Mutating a 69-residue minibinder against a Caudoviricetes HTH DNA-binding protein

The target was an HTH DNA-binding protein from Caudoviricetes.

Target sequence: MKPSAVLTPEGLDSLITTQEAAALCGVSAATIRTWANRGYVDTQGVGRRLEPKGRDRQGRNLYLLLDVAKAENATRMRRARRV

Starting binder: SEPEVVDRVVERVLRRGPDKARQPDLLPIVIRVIAYLVKVRMAREGVPASDDPELLDRVSARVRRRLAQ

The two are predicted to dock like this:
């Protein structure tokens, strides 16, 4: 059974799959992979990459919930400034 | 009910680490995470969550109340 998506006692340290991250952010799974492979610019102008923090039983990457949320927030804020 | 789901998710998210939510640059992120998790739980219960602006306001108020404790 995957530990992802279920809010665990770890709270913000919960691990989620790429698909759950995509659902969280309202983007495609490909966008999540772009943040992991190519990175994004955080709210302070620093380049970051979404790094996996674990793998599930099927070998799929798991990401820290807080890290995914930070990537989404930074990406959304850059879009808002351009408009 | 949505208020009860919000209460549970806020408590679970903040139980281990409220300090990150107290940081002004992280607070909006925490609120959006909680709102997403509320939507997921409400969908599993077959009850639609409020529209995003209303849900975010409810979550924000609850987070601020939790942080004041």
């Amino acid at each position: 059974m995957k530990p992802s998506a279920v809010l665990t006692p770890e709270g913000l340290d919960s691990l989620i799959t790429t698909q759950e991250a995509a659902a969280l952010c309202g983007v495609s799974a490909a966008t999540i992979r772009t943040w992991a492979n190519r990175g994004y610019v955080d709210t302070q102008g620093v380049g970051r990459r979404l790094e996996p923090k674990g793998r599930d039983r099927q070998g799929r990457n798991l990401y820290l919930l807080l890290d995914v949320a930070k990537a989404e927030n930074a990406t959304r804020m850059r879009r808002a400034r351009r408009v | 009910s949505e208020p009860e789901v919000v209460d549970r998710v806020v408590e679970r998210v903040l139980r281990r680490g409220p300090d990150k939510a107290r940081q002004p640059d992280l607070l909006p992120i925490v609120i959006r995470v909680i709102a997403y998790l509320v939507k997921v739980r409400m969908a599993r219960e077959g009850v639609p969550a409020s529209d995003d602006p209303e849900l975010l306001d409810r979550v924000s108020a609850r987070v601020r109340r939790r942080l004041a404790q």

Every structure and outcome here reflects how a prediction model saw the interface, and none was measured in a lab.

1. The first mutant combined Val9Leu and Val13Gln in the binder's helix 1 with Ile29Tyr and Tyr36Val in helix 2. By the model's reckoning, it was a weaker binder than the baseline, the starting design. Val9 had made no stable contact, but Val13 had rested on target Leu12, Ile29 on target Ala69, Lys70 and Asn73, and Tyr36 on target Leu24. The mutant could not be placed reliably, and no single mutation could be blamed.

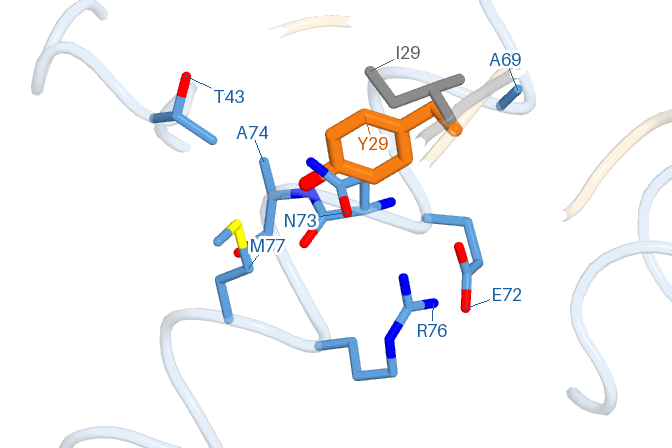
Ile29Tyr overlaid on the earlier pose, with the old side chain gray, the new one orange and target residues, including Ala69 and Asn73, blue. These views use one predicted model apiece and draw its polar contacts as dashes; the discussion ignores those that don't recur across predictions.

2. Following Arg16Asn in helix 1, the binder was predicted to bind about as tightly as the baseline. Arg16 had only grazed target Pro9 and Glu10, and asparagine made no lasting contact, so there was probably little to lose in this pose. Arg16 stayed.

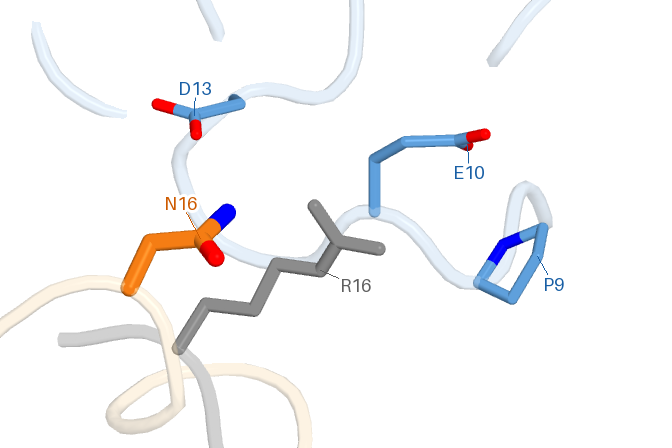
Arg16Asn beside target Pro9, Glu10 and Asp13.

3. In this model, Ile29Trp appeared to leave the binder worse at binding. Isoleucine had fitted against Ala69, Lys70 and Asn73 on a target helix, whereas the tryptophan mutant had no dependable pose. The indole may have been too bulky for that spot.

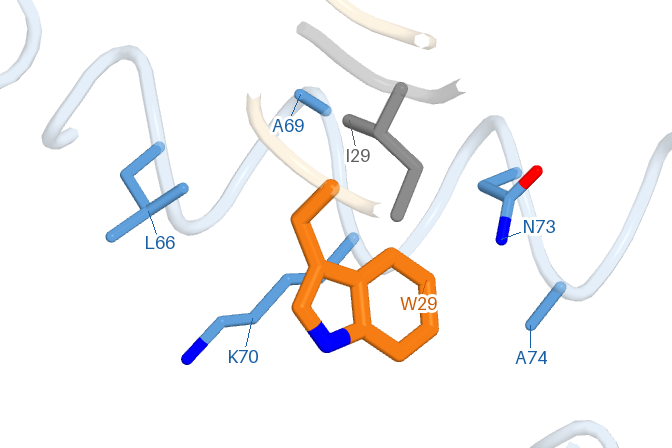
Ile29Trp with target Leu66, Ala69, Lys70 and Asn73.

4. Val40Ala, in helix 2, helped predicted binding. Valine had made no consistent contact and alanine only brushed target Leu24, but the binder shifted. Its Tyr36 gained packing on target Cys25 and Ala69 and a hydrogen bond to target Glu72, while its Leu26 left target Lys70. The smaller side chain plausibly let the helix settle into a better position. This mutant became the baseline.

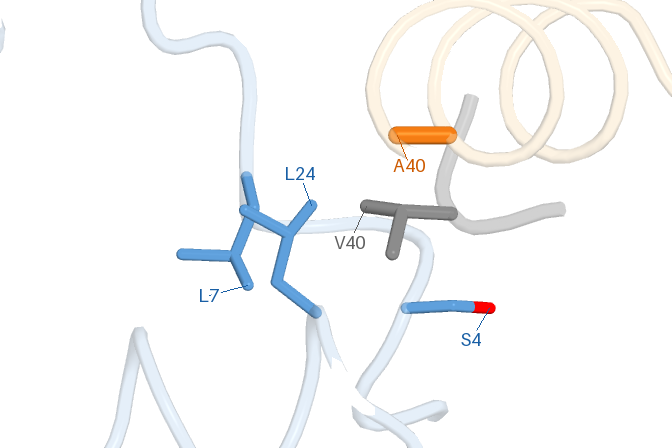
Val40Ala near target Ser4, Leu7 and Leu24.

5. Given Ile29Lys, the binder was expected to bind far worse. Ile29 had been lying against target Leu66, Ala69, Lys70 and Asn73, and with lysine the model found no convincing arrangement. Replacing a branched hydrophobic group with a positive charge next to target Lys70 probably both cost packing and added repulsion.

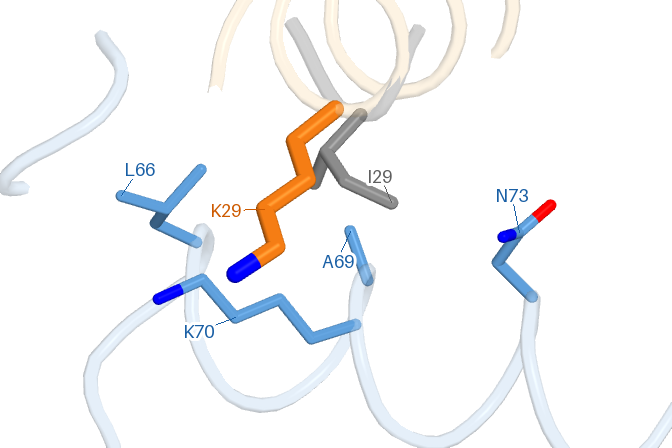
Ile29Lys overlaid on the earlier pose, with target Leu66, Ala69, Lys70 and Asn73.

6. As for Tyr36Trp, the modelled binder held the target far more tightly. Tryptophan kept the tyrosine's packing on target Leu24, Cys25, Ala69 and Glu72 and also reached target Leu65. The hydrogen bond to Glu72 went, as did the contact between binder Val13 and target Leu12. Fuller coverage of this largely nonpolar patch apparently outweighed both losses, and Trp36 was carried forward.

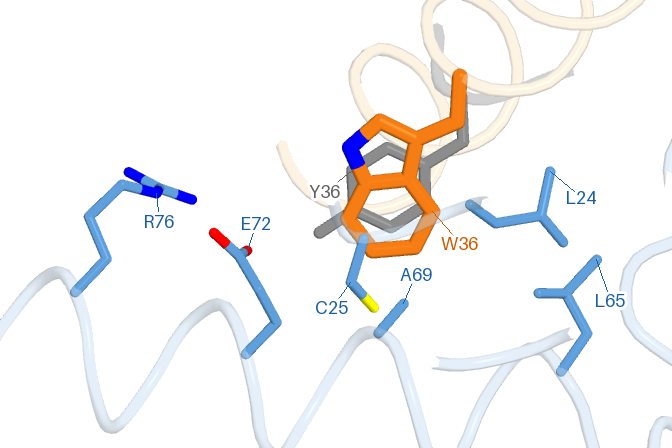
Tyr36Trp among target Leu24, Cys25, Leu65, Ala69 and Glu72.

7. The Ala43Glu mutant was, by the model's estimate, about as good a binder as the baseline. Neither side chain at this helix 2 position engaged the target, which may be why the added charge mattered so little. The baseline did not change.

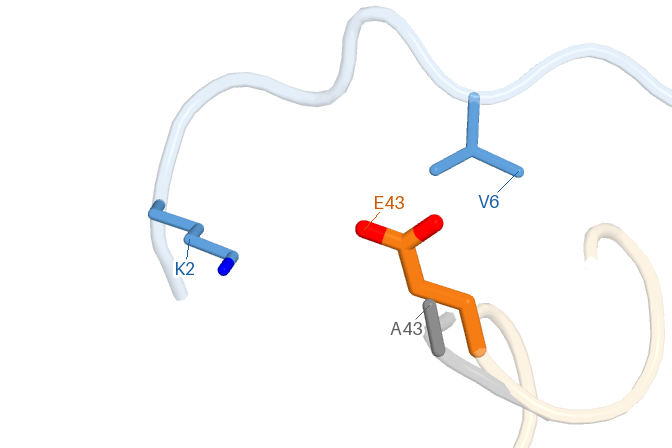
Ala43Glu with target Lys2 and Val6.

8. After Leu37Asn in helix 2, the binder was predicted to bind less tightly. Leucine had packed against target Pro9, while asparagine merely skimmed target Leu65. Binder Val13 regained target Leu12, but a short polar amide seemed a poor substitute for leucine among these nonpolar neighbours.

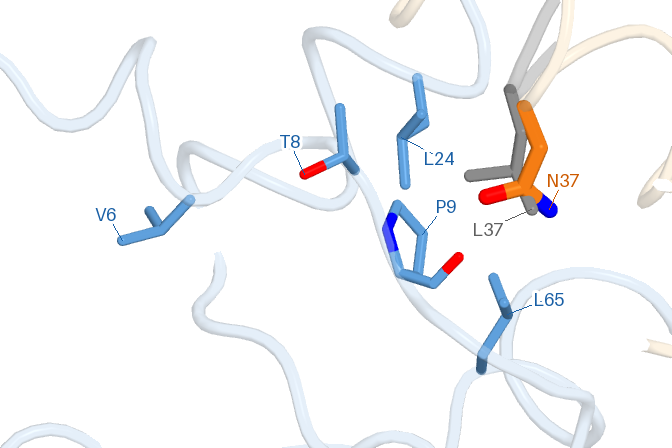
Leu37Asn near target Pro9, Leu24 and Leu65.

9. Leu37Phe appeared to make the modelled binder worse at binding. The ring kept the contact with target Pro9 and added target Leu24 and Leu65, so the contacts alone did not explain the decline. Taken with the asparagine result, it suggested that leucine's shape mattered as well as its hydrophobicity.

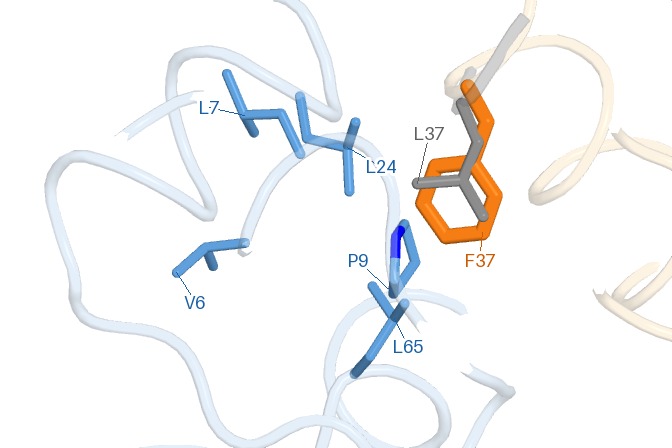
Leu37Phe with target Leu7, Pro9, Leu24 and Leu65.

10. The Gly17Ser mutation, in the loop after helix 1, improved computed binding. Glycine had had no regular partner, while serine lightly touched target Leu12, and binder Val13 packed on that leucine again. Serine is less flexible than glycine and may have steadied the end of the helix. Ser17 joined the baseline.

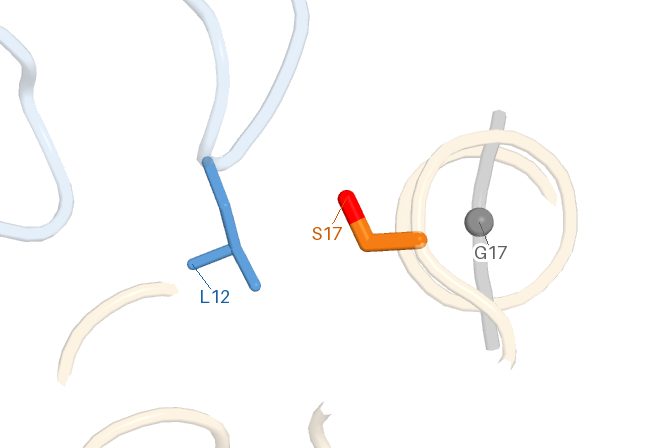
Gly17Ser beside target Leu12.

11. With Lys20Tyr in the same loop, the binder was expected to bind worse. Both side chains lay against target Leu12 and Leu66. Elsewhere, binder Val30 gained target Leu12 and binder Leu37 gained target Leu24, while binder Val13 lost Leu12. The rigid ring may have disturbed the packing around Leu12, though these exchanges gave no clear cause.

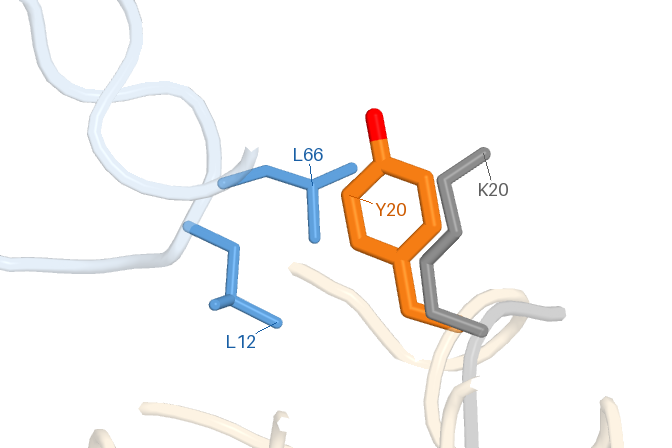
Lys20Tyr against target Leu12 and Leu66.

12. In the case of Trp36Arg, the predicted grip on the target was looser. Arginine still packed on target Leu24 and Cys25 and formed hydrogen bonds to their backbone, but it gave up the indole's contacts with target Leu65, Ala69 and Glu72. The new bonds apparently could not replace a broad aromatic surface.

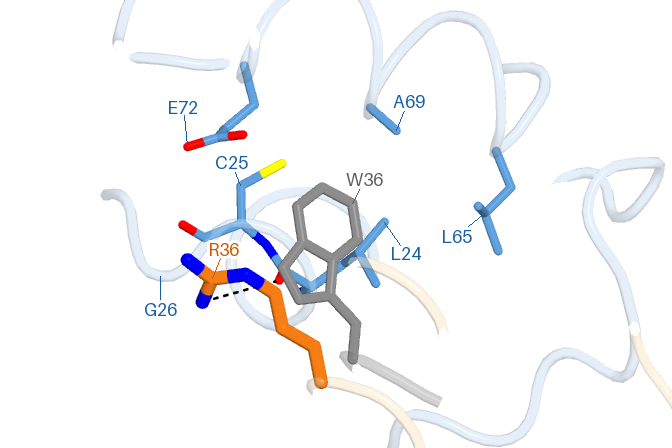
Trp36Arg with target Leu24, Cys25, Leu65, Ala69 and Glu72.

13. Ala43Glu was tried again, now alongside Ser17, and the model rated it about as good a binder as the baseline. As before, neither alanine nor glutamate held a contact with the target, and the mutation was not adopted at this step.

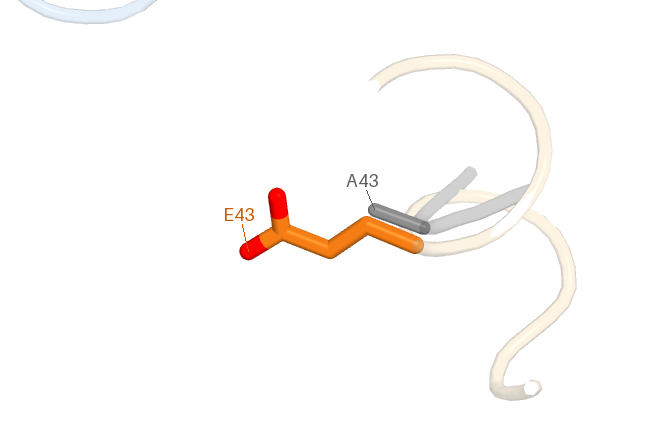
Ala43Glu, with no target residue near enough to draw.

14. Following Arg16Gln, Lys20Glu, Ile29Glu and Leu37Val together, the binder was predicted to bind far less tightly. Binder Arg16 had by now come to rest on target Glu10 and form a salt bridge with target Asp13, and glutamine did neither. Glu20 kept target Leu12 but lost Leu66. Glu29 retained the isoleucine's partners and added a hydrogen bond to target Asn73, while Val37 touched target Glu10 as well as Pro9. Elsewhere, binder Val30 gained target Leu12, binder Trp36 gained target Val68 and a bond to the Leu24 backbone, and binder Arg32 lost target Arg76. A more negative binder facing the acidic Glu10 and Asp13 was a plausible problem, but the mutations' effects could not be separated.

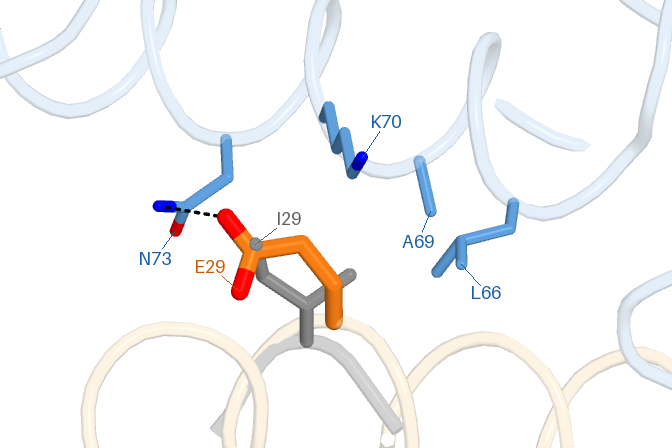
Ile29Glu with target Leu66, Ala69, Lys70 and Asn73.

15. In this model, the combination of Arg16Trp, Val30Phe, Arg41Ala and Arg44Ile left the binder far worse at binding. In the baseline, Arg16 had paired with target Asp13 and Arg44 had hydrogen bonded to target Thr8, while Val30 and Arg41 had made glancing contact with target Leu12 and Pro9, respectively. No trustworthy pose emerged for the mutant. Lost polar contacts, added bulk or both could have been responsible.

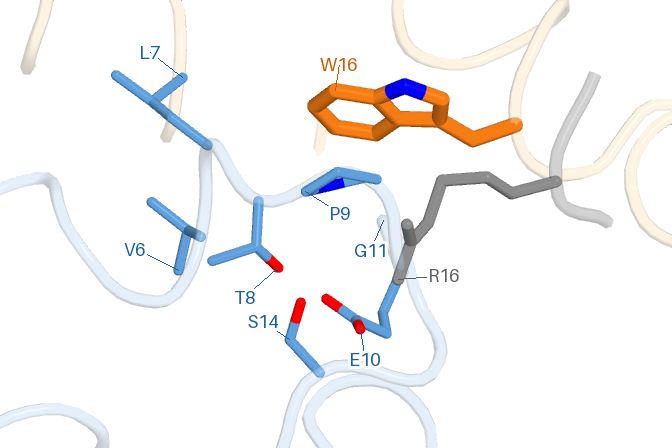
Arg16Trp near target Thr8, Pro9, Glu10 and Gly11.

16. Arg41Gln and Ala43Glu in helix 2, made together with Val47Arg and Asp51Pro in the following loop, helped predicted binding. Arg41 lost its faint touch on target Pro9, and the other positions had no stable target contact before or after, so the contacts did not account for the gain. Proline may have stiffened the loop, or the rearranged charges may have suited the fold, but no mutation could be credited alone. All four entered the baseline.

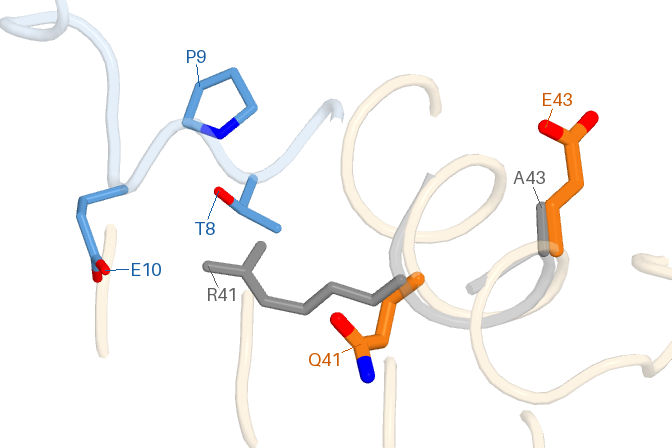
Arg41Gln and Ala43Glu with target Thr8, Pro9 and Glu10.

17. Given Trp36Arg on this new baseline, the binder was expected to bind far worse. Arginine held only target Leu24, through packing and a backbone hydrogen bond, and abandoned target Cys25, Leu65, Ala69 and Glu72. Binder Leu37 and Arg44 picked up target Leu7, while binder Arg12 lost its bond to the backbone of target Glu10. Again, the likeliest cause was the uncovered nonpolar patch.

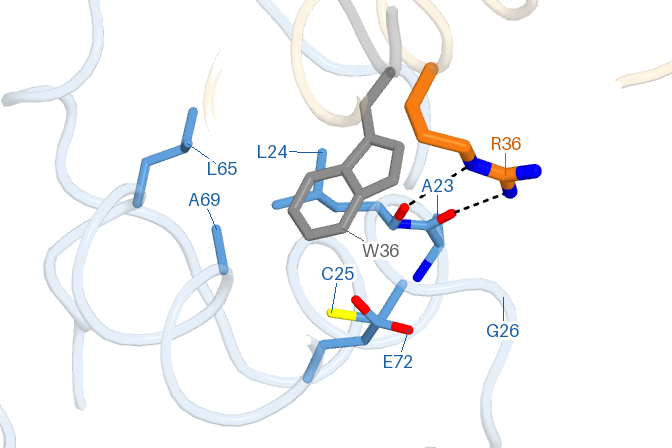
Trp36Arg among target Leu24, Cys25, Leu65, Ala69 and Glu72.

18. As for Arg16Tyr, modelled binding was far looser. Tyrosine still lay against target Glu10 but could not form the salt bridge with target Asp13. Binder Arg12 also lost its packing and backbone bond with Glu10, and binder Arg44 came off target Thr8. Asparagine had probably been tolerated here earlier because Arg16 had not yet paired with Asp13.

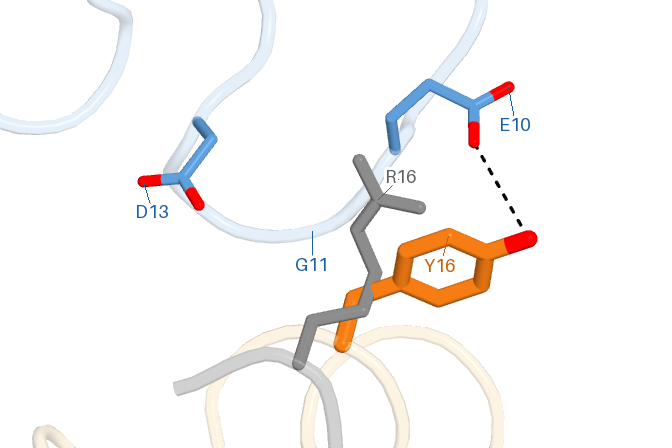
Arg16Tyr beside target Glu10, Gly11 and Asp13.

19. By the model's reckoning, the Leu37Tyr mutant was a far weaker binder than the baseline. Where leucine had touched only target Pro9, tyrosine also met target Leu7, Thr8 and Leu65 and hydrogen bonded to target Ser14 and the Gly11 backbone. Meanwhile, binder Arg12 gained target Pro9 but lost its packing and backbone bond with target Glu10. The ring may have wedged into the target loop at the expense of better interactions.

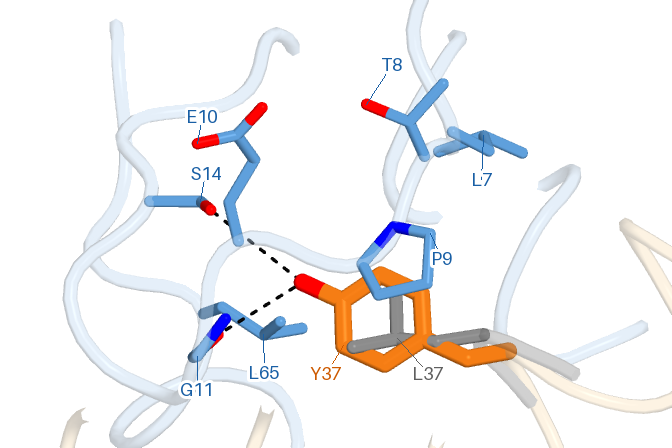
Leu37Tyr with target Leu7, Thr8, Pro9, Gly11, Ser14 and Leu65.

The best design overall was mutant 16, which carried Gly17Ser, Tyr36Trp, Val40Ala, Arg41Gln, Ala43Glu, Val47Arg and Asp51Pro. It was predicted to bind far better than the starting design, and its interface was modelled with confidence.

Final binder: SEPEVVDRVVERVLRRSPDKARQPDLLPIVIRVIAWLVKAQMEREGRPASPDPELLDRVSARVRRRLAQ

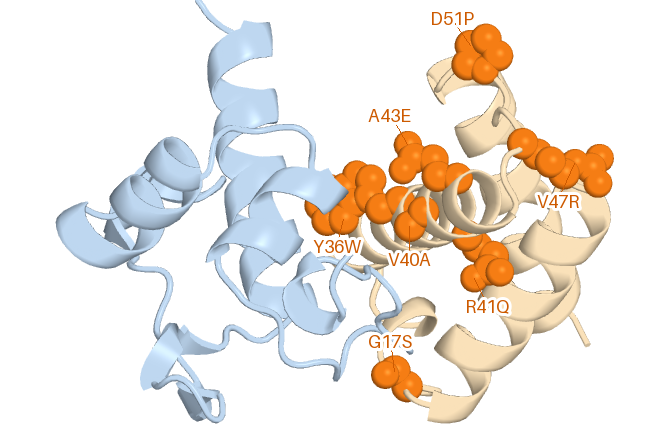
The whole final complex, with the target pale blue, the binder pale orange and the side chains that differ from the start as orange spheres.

For this target, the predictions favored a hydrophobic face on binder helix 2 with closely matched side chain sizes. Position 36 did best with tryptophan, spanning target Leu24, Cys25, Leu65, Ala69 and Glu72. Medium aliphatic residues suited the other sites tested on that face, with Ile29 on target Ala69, Lys70 and Asn73 and Leu37 on target Pro9, and a small alanine was preferred at 40. Binder Val33, never mutated, covered target Leu65 and joined binder Val13, Lys20 and Val30 around target Leu12, where a nearby serine at binder position 17 did better than glycine. On helix 1, Arg12 and Arg16 supplied positive partners for target Glu10 and Asp13.

The predictions argued against tryptophan or lysine at binder position 29, arginine at 36, asparagine or aromatic rings at 37, tyrosine at 20, and replacing Arg16 once its salt bridge had formed. Extra contacts and hydrogen bonds were a poor guide on their own, since several mutants gained them and were still predicted to bind worse.